Biochemist: This site on the blue light sensor protein from Methylotenera mixes oily side chains with charged ones, across strands, loops and helices. How does a binder cover the former without stranding the latter away from water?

The target sequence is: MIRLLYSSQATQNITEQDIAEILEKSQKNNQEVGITGVLLYGGHLFMQVLEGPEQAVLKKYIAICEDERNSLNKIIYISYADKRMFGDWSMATIQCDQIAFQRIFDLNSRATETIAPESFRETMRDFLRRLNSAKKDH

The starting minibinder, of 84 residues, is: MSEEEEEKEDKKLAGILMIAIGEQLKKIYKEIGEEEMRKIFSEFLENEKNEEEFEELEEEGSALEYAAFMLKFLNFVLDYLKSQ

In silico complex, binder last:
């Protein structure tokens, strides 16, 4: 299977109604062809991870490029994937603050990561450990 | 396919997800507090699949695996708050 990450810009700011409509259509179709992933959005910007069978994902991306509601589609990467990472959803969503998402968008177009991935992993591990330790430490 | 190139792409995606998920969880944490967040996480782990995944991450989890797990938790929190 493959995992495809792309960025795009909506022709207008994305509303909650727009997201609900996209998800309703997307979740049904994605289940039928074995696509899972994540949709990130904020303001008029969005990124999407698609993972699944190579031909299904590529066909889906072409359909996305033909959709009049988005423009300036850019593949960030395509890779072969040994493990499905987002298999619990047809399409999960993350609603981002517009200013914060602009920073994420800019990081993908210009710069390498500013913080080491190991630092992010350690921060998440510590956070989860704090949440799990409430009975033991408090 | 290069293992080094695949690892770079996974780390890039993990970084993007962790920033986005972290911003959402930080906002929620500020609104409901640590005690309520701990309660919700405890309920999230009552699902045996979630608990098993958490244990596996503790032993040896990649950045992308942590990001995917955090996304599961974020969605659980959002559904929990929506049902309130």
């Amino acid at each position: 299977m493959i995992r495809l990450l792309y960025s795009s810009q909506a022709t207008q700011n994305i509303t909650e109604q727009d997201i609900a409509e996209i998800l309703e259509k997307s979740q049904k179709n994605n289940q039928e062809v074995g696509i899972t992933g994540v949709l990130l959005y904020g303001g008029h910007l969005f990124m999407q991870v698609l993972e699944g069978p190579e031909q299904a994902v590529l066909k889906k991306y072409i359909a996305i490029c033909e959709d009049e509601r988005n423009s300036l589609n850019k593949i960030i990467y395509i890779s072969y994937a040994d493990k499905r990472m987002f298999g619990d959803w047809s399409m999960a969503t993350i609603q981002c603050d517009q200013i914060a998402f602009q920073r994420i968008f800019d990081l993908n177009s210009r710069a390498t990561e500013t913080i080491a991935p190991e630092s992010f992993r350690e921060t998440m591990r510590d956070f989860l450990r704090r949440l799990n330790s409430a009975k033991k430490d408090h | 396919m290069s293992e080094e190139e695949e690892e770079k792409e996974d780390k890039k995606l993990a970084g993007i997800l962790m920033i986005a998920i972290g911003e959402q969880l930080k906002k929620i944490y500020k609104e409901i507090g640590e005690e309520e967040m701990r309660k919700i996480f405890s309920e999230f782990l009552e699902n045996e699949k979630n608990e098993e995944e958490f244990e596996e991450l503790e032993e040896e989890g990649s950045a992308l695996e942590y990001a995917a797990f955090m996304l599961k938790f974020l969605n659980f929190v959002l559904d929990y708050l929506k049902s309130q």

Structural biologist: We can compare each mutant with the parent, the best design so far. All structures and binding effects here are computed, not measured.

Biochemist: Take histidine in place of Leu17 and isoleucine in place of Leu64. On the target, Leu17 rests against Leu40 and Phe86, and Leu64 against Met85.

Structural biologist: Predicted binding is greatly reduced. No reliable bound arrangement emerges, so contacts cannot explain it, but polar histidine probably suits that oily patch poorly.

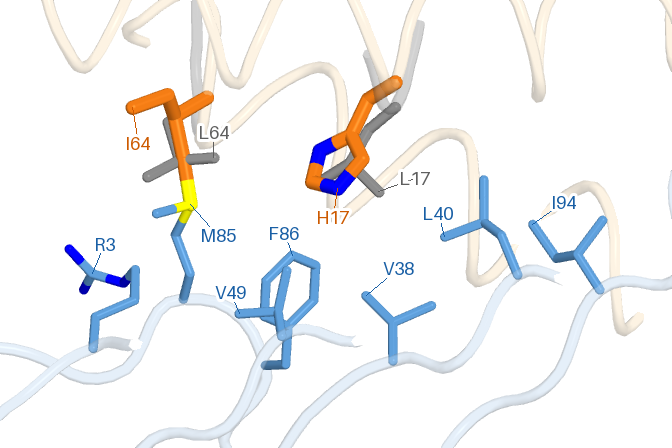
Histidine in place of Leu17 and isoleucine in place of Leu64 near target Leu40, Met85 and Phe86, with old side chains gray, new ones orange and target residues blue. Here and below, any dashes link polar atoms that lie close in one sampled model; a bond that most other predictions lack is treated as absent in the text.

Biochemist: What about asparagine in place of Glu9, which lies against target Tyr77, and methionine in place of Asn75, which grazes target Trp89 and Ala92?

Structural biologist: Computed binding goes up, and this becomes the parent. Asn9 hydrogen-bonds to target Ser79 and makes a backbone hydrogen bond with Tyr77, while Met75 settles against target Trp89. Either the polar pairing with the strand or the added nonpolar contact could be responsible.

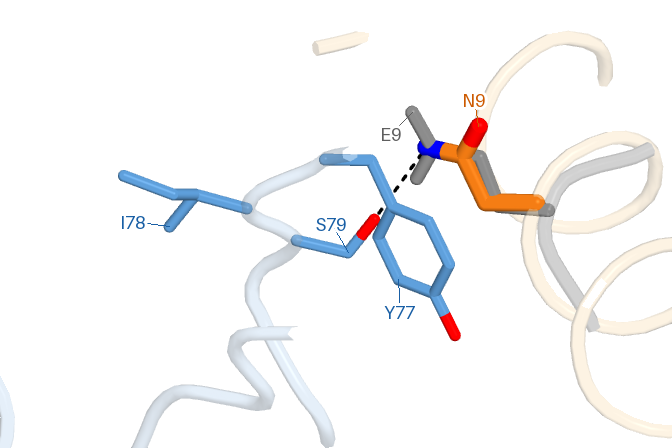
Asparagine in place of Glu9, beside target Tyr77, Ile78 and Ser79.

Biochemist: And arginine in place of Leu17, on target Leu40 and Phe86, with phenylalanine in place of Met18, on target Phe120 and Arg121?

Structural biologist: Computed binding drops steeply, and the complex cannot be modelled with confidence. I suspect the cost of burying arginine's charge, though phenylalanine may contribute.

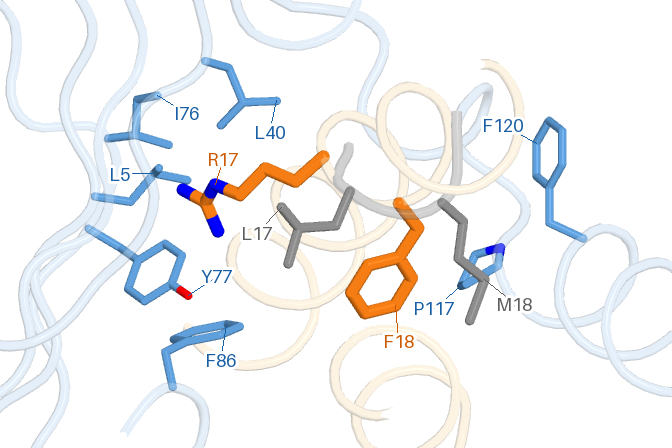
Arginine in place of Leu17 and phenylalanine in place of Met18, laid onto the parent's pose near target Leu40, Phe86 and Phe120.

Biochemist: Suppose we have aspartate in place of Leu64, against target Met85, and isoleucine in place of Met70, against target Met124 and Leu128.

Structural biologist: Predicted binding is much reduced. Both keep those neighbors, but binder Glu65 loses its salt bridge to target Lys83 and its contact with Met85. A carboxylate may be unwelcome against methionine, or branched isoleucine may fit less well.

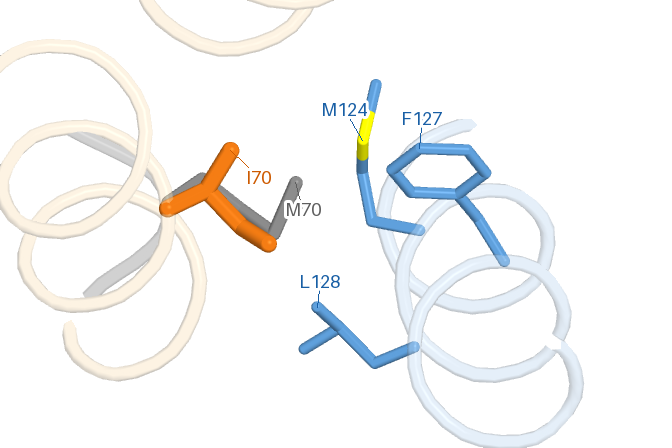
Isoleucine in place of Met70, near target Met124, Phe127 and Leu128.

Biochemist: Binder Leu13 sits among target Leu5, Val49, Tyr77 and Phe86, and Ile16 meets target Met47 and Ile104. What of arginine in place of Leu13 and valine in place of Ile16?

Structural biologist: Computed binding goes down sharply. Arg13 lies against target Ile76 and Tyr77, hydrogen-bonding to the former's backbone, and Val16 loses target Met47. The charged side chain seems to abandon the hydrophobic pocket that leucine fills.

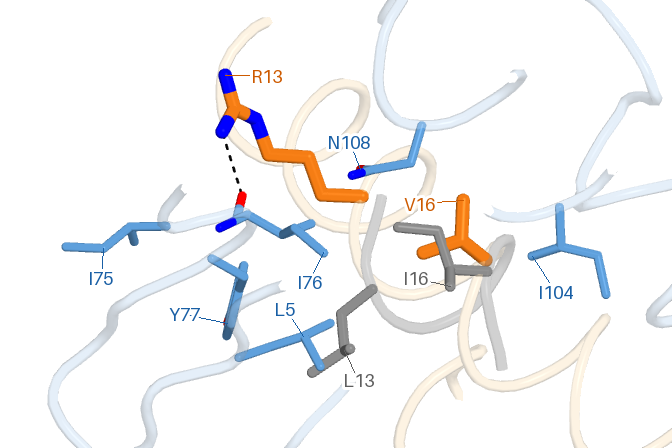
Arginine in place of Leu13 and valine in place of Ile16 near target Ile76, Tyr77 and Ile104, with the parent laid onto the new pose.

Biochemist: How about valine in place of Ala14, which brushes target Pro117, and isoleucine in place of Leu17, on target Leu40 and Phe86?

Structural biologist: Predicted binding is reduced. Val14 reaches target Phe120, but Ile17 loses target Leu40, and the binder's Asn9 hydrogen bonds and Asp10 salt bridge disappear. Branching near the backbone may shift how the first helix sits.

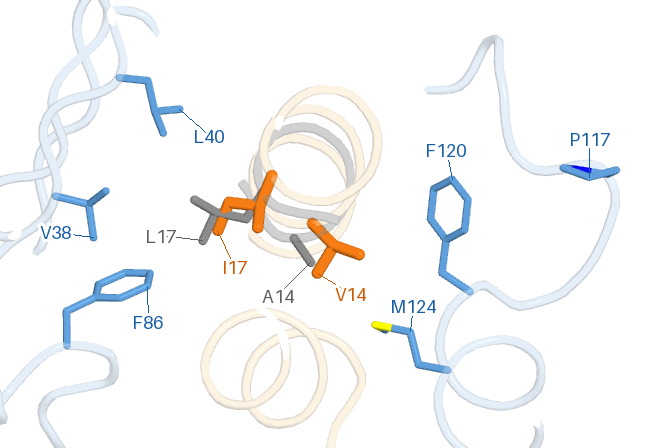
Isoleucine in place of Leu17 and valine in place of Ala14, near target Leu40, Phe86 and Phe120.

Biochemist: Consider asparagine in place of Glu23, which skims target Ala100, and valine in place of Glu58, salt-bridged to target Arg129.

Structural biologist: Predicted binding is essentially unchanged, so the parent stays. Asn23 remains peripheral and Val58 gives up the bridge, which perhaps gains little over contact with water.

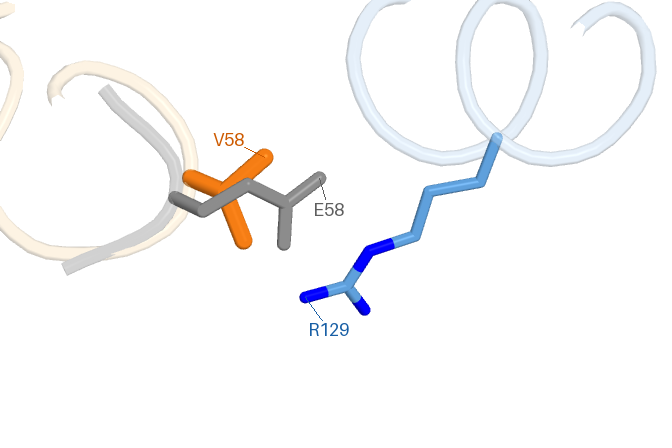
Valine in place of Glu58, beside target Arg129.

Biochemist: What happens with phenylalanine in place of Asn9, hydrogen-bonded to target Tyr77 and Ser79, and isoleucine in place of Glu23, near target Ala100?

Structural biologist: Computed binding goes down. Ile23 hardly engages. Phe9 touches target Arg3, Leu5, Tyr77 and Ser79, but the hydrogen bonds vanish, and binder Leu13 loses target Leu5 and Tyr77. The ring may crowd that leucine.

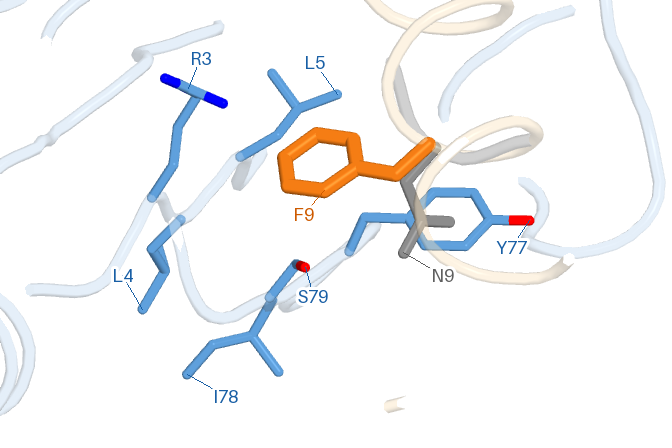
Phenylalanine in place of Asn9, among target Arg3, Leu5, Tyr77 and Ser79.

Biochemist: And methionine in place of Gly15, just touching target Ile115 and Pro117, with tryptophan in place of Ile19, on target Ile104 and Phe120?

Structural biologist: Computed binding holds level, and neither is kept. Met15 meets target Ala116, while Trp19 spreads over target Cys96, Ala100, Phe101 and Ile104. Binder Met1 and Lys12 lose contacts, possibly offsetting the gains.

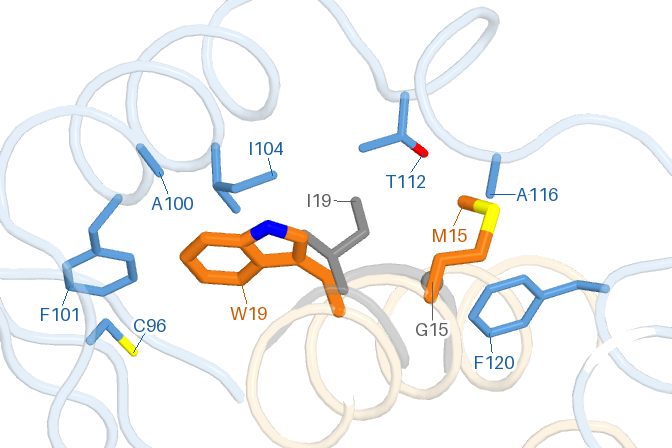
Tryptophan in place of Ile19 and methionine in place of Gly15, near target Phe101, Ile104 and Ala116.

Biochemist: Take lysine in place of Glu6, which grazes target Ser79 and Tyr80, and glycine in place of Ala68, which grazes target Met85, Phe86 and Trp89.

Structural biologist: There is little change in predicted binding, and the parent stands. Both new residues make only faint contact, suggesting that neither original side chain contributes much.

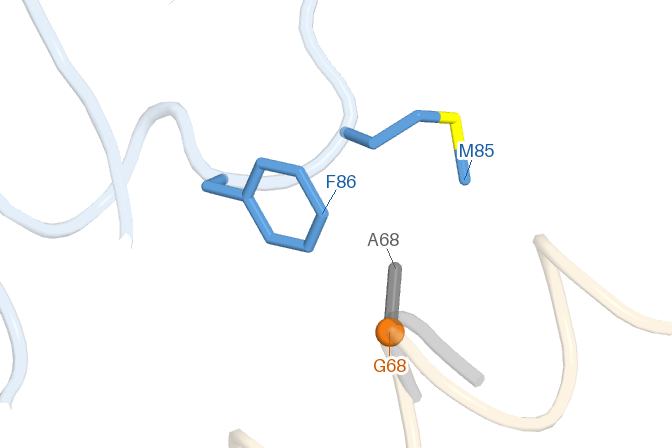
Glycine in place of Ala68, beside target Met85 and Phe86.

Biochemist: What about glutamate in place of Asn9, the partner of target Tyr77 and Ser79, and serine in place of Lys12, along target Ile76 and Asn108?

Structural biologist: Predicted binding is severely reduced. Glu9 still touches target Tyr77 but lacks the hydrogen bonds, and short Ser12 merely brushes target Thr112. Both losses plausibly loosen this end of the helix.

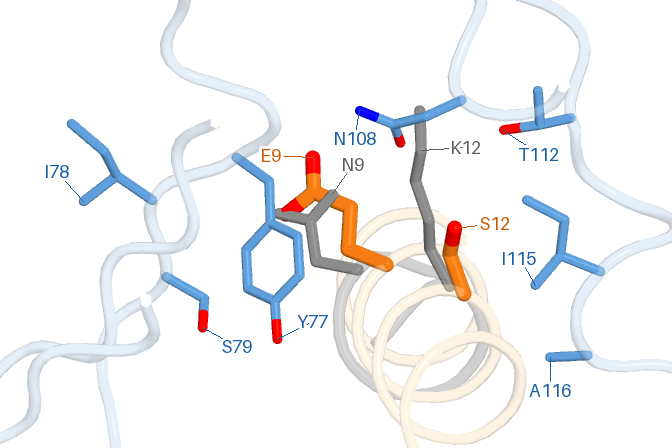
Serine in place of Lys12 and glutamate in place of Asn9, near target Tyr77, Ser79, Asn108 and Thr112.

Biochemist: And valine in place of both Leu13, in the target's Leu5, Val49, Tyr77 and Phe86 pocket, and Ile19, on target Ile104 and Phe120?

Structural biologist: Computed binding falls a long way. Val19 keeps its partners and adds target Ile115, whereas Val13 loses target Leu5 and Phe86. Valine is probably too short for the pocket.

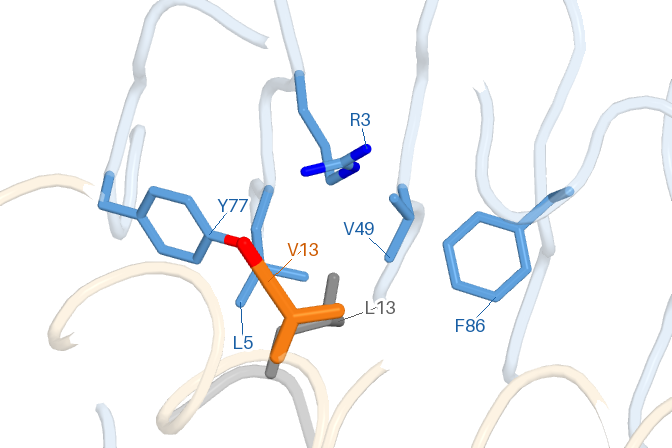
Valine in place of Leu13, among target Leu5, Val49, Tyr77 and Phe86.

Biochemist: Consider methionine in place of Ala20, lightly touching target Leu40, Ile94 and Cys96, and aspartate in place of Tyr66, against target Arg121 and Arg125.

Structural biologist: Predicted binding is about the same, so neither carries forward. Met20 nestles against target Leu40, Cys96 and Phe101, and Asp66 forms salt bridges with both arginines. These gains may only repay the loss of the ring.

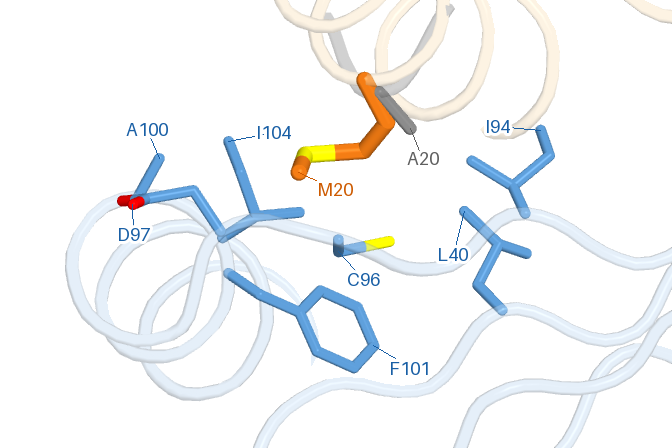
Methionine in place of Ala20, near target Leu40, Cys96 and Phe101.

Biochemist: How about alanine in place of Glu23, near target Ala100, and glutamine in place of Glu34, salt-bridged to target Arg130?

Structural biologist: Computed binding hardly moves, leaving the parent in place. Ala23 has no lasting contact and Gln34 loses the bridge, so both charges look dispensable.

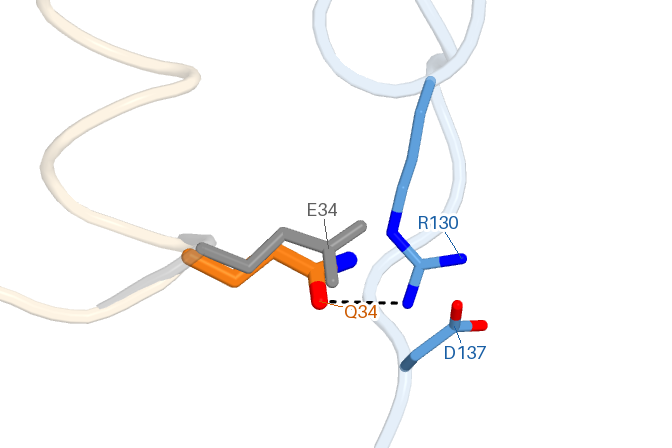
Glutamine in place of Glu34, near target Arg130 and Asp137.

Biochemist: What of tyrosine in place of Asn9, bonded to target Tyr77 and Ser79, and methionine in place of Leu71, among target Val38, Phe86, Trp89 and Ile94?

Structural biologist: This mutant has reduced predicted binding. Tyr9 leans on target Tyr77 without the hydrogen bonds, and Met71 loses target Ile94. The missing bonds fit the other swaps of Asn9, though either change could matter.

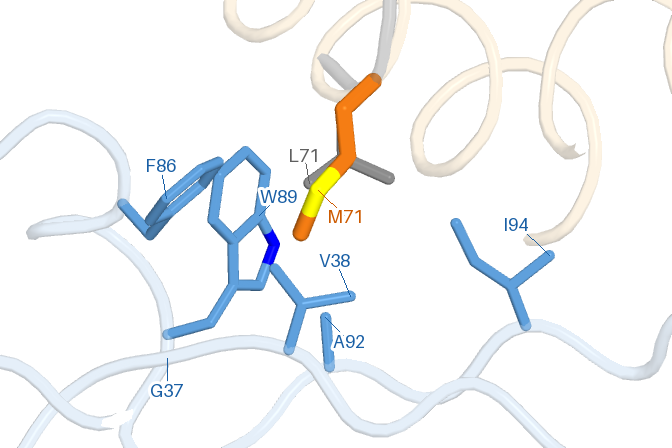
Methionine in place of Leu71, among target Val38, Phe86, Trp89 and Ile94.

Biochemist: And glycine in place of Glu23, beside target Ala100, with lysine in place of Glu34, paired with target Arg130?

Structural biologist: Predicted binding is effectively unchanged, and the parent remains. Gly23 makes no steady contact, while Lys34 pairs with target Asp137 instead. This edge apparently offers a partner for either charge.

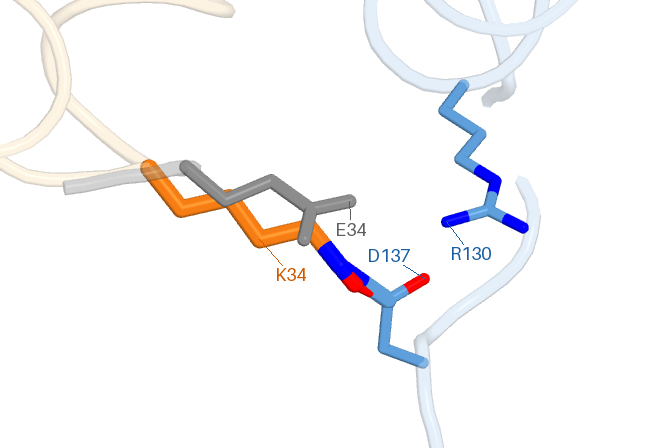
Lysine in place of Glu34, near target Arg130 and Asp137.

Biochemist: Suppose we have tyrosine in place of both Gly15, which skims target Ile115 and Pro117, and Met18, on target Phe120 and Arg121.

Structural biologist: Predicted binding is improved, making this the parent. Tyr15 covers target Ala116, Pro117 and Phe120, and Tyr18 covers target Phe120, Thr123 and Met124. Binder Ala14 and Ala63 also close in on that phenylalanine. The rings probably bury more nonpolar surface, although their contributions cannot be separated.

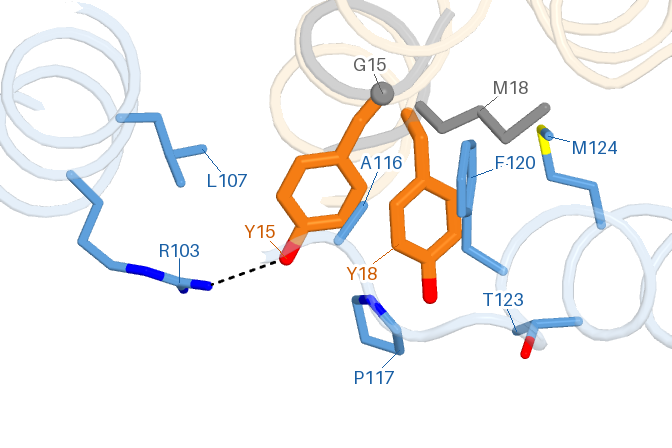
Tyrosines in place of Met18 and Gly15, near target Pro117, Phe120, Thr123 and Met124.

Biochemist: What about phenylalanine in place of Leu13, in the pocket that includes target Phe86, and tyrosine in place of Ala68, which brushes target Met85, Phe86 and Trp89?

Structural biologist: Computed binding goes down steeply. Phe13 loses target Phe86, Tyr68 meets target Met85, and binder Asp10 loses its salt bridge to target Arg3. The extra bulk may wedge the surfaces apart.

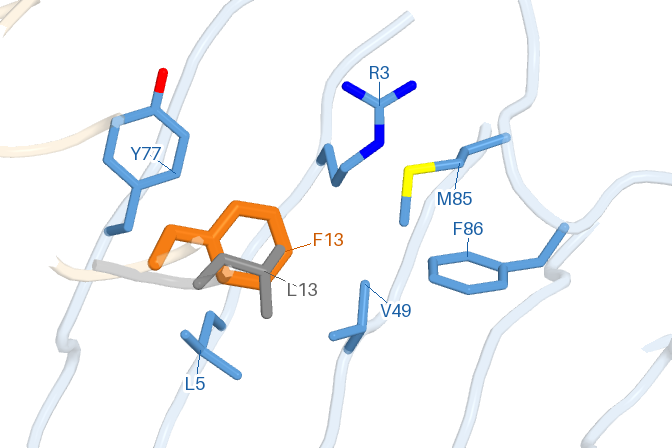
Phenylalanine in place of Leu13, among target Leu5, Val49, Tyr77 and Phe86.

Biochemist: And methionine in place of Tyr18, on target Phe120, Thr123 and Met124, with lysine in place of Gln24, hydrogen-bonded to the backbone of target Gln95?

Structural biologist: Predicted binding is reduced. Met18 retains only target Phe120, and Lys24 rests on target Ile94 without the hydrogen bond. Either loss could account for it.

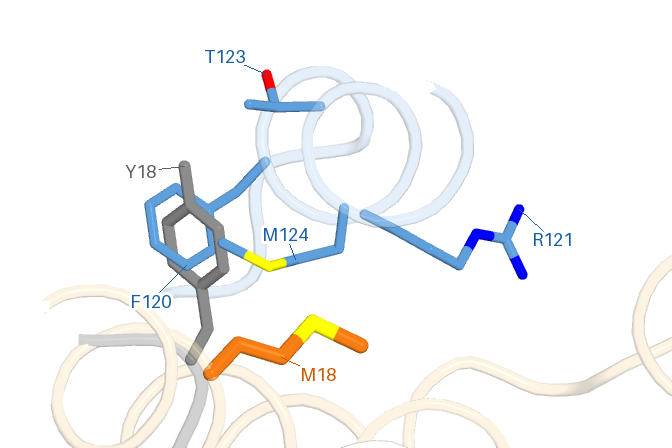
Methionine in place of Tyr18, near target Phe120, Thr123 and Met124.

Biochemist: Which design comes out best overall?

Structural biologist: The one carrying Asn9, Tyr15, Tyr18 and Met75, whose predicted binding is greatly improved over the start.

Its sequence is: MSEEEEEKNDKKLAYILYIAIGEQLKKIYKEIGEEEMRKIFSEFLENEKNEEEFEELEEEGSALEYAAFMLKFLMFVLDYLKSQ

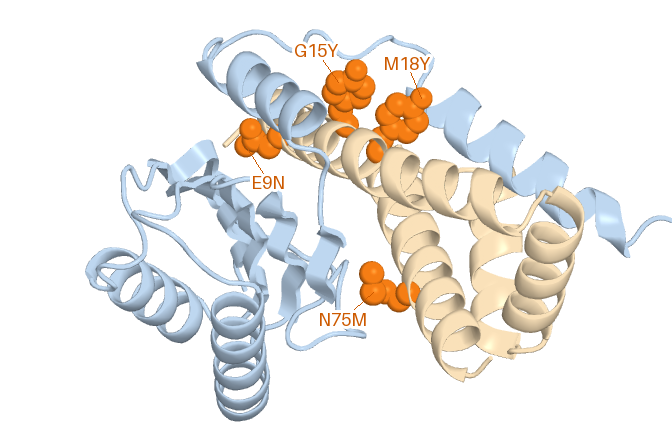
The whole final complex, with the target pale blue, the binder pale orange and side chains that differ from the start as orange spheres.

Biochemist: So what does this target want from a binder?

Structural biologist: The predictions favor closely fitting leucines at binder positions 13 and 17, against the target's strands and Phe86. They also favor asparagine at 9 for hydrogen bonding, tyrosines at 15 and 18 around target Phe120, and methionine at 75 against target Trp89. Binder Gln24 and the nonpolar Leu64, Met70 and Leu71 seem worth keeping, though paired swaps make every individual assignment an inference.

Binder positions 23, 34 and 58 appear tolerant, and extra contacts alone do not ensure better computed binding. The predictions disfavor charged, shorter or bulkier residues at 13, polar residues or isoleucine at 17, and glutamate or aromatic rings at 9.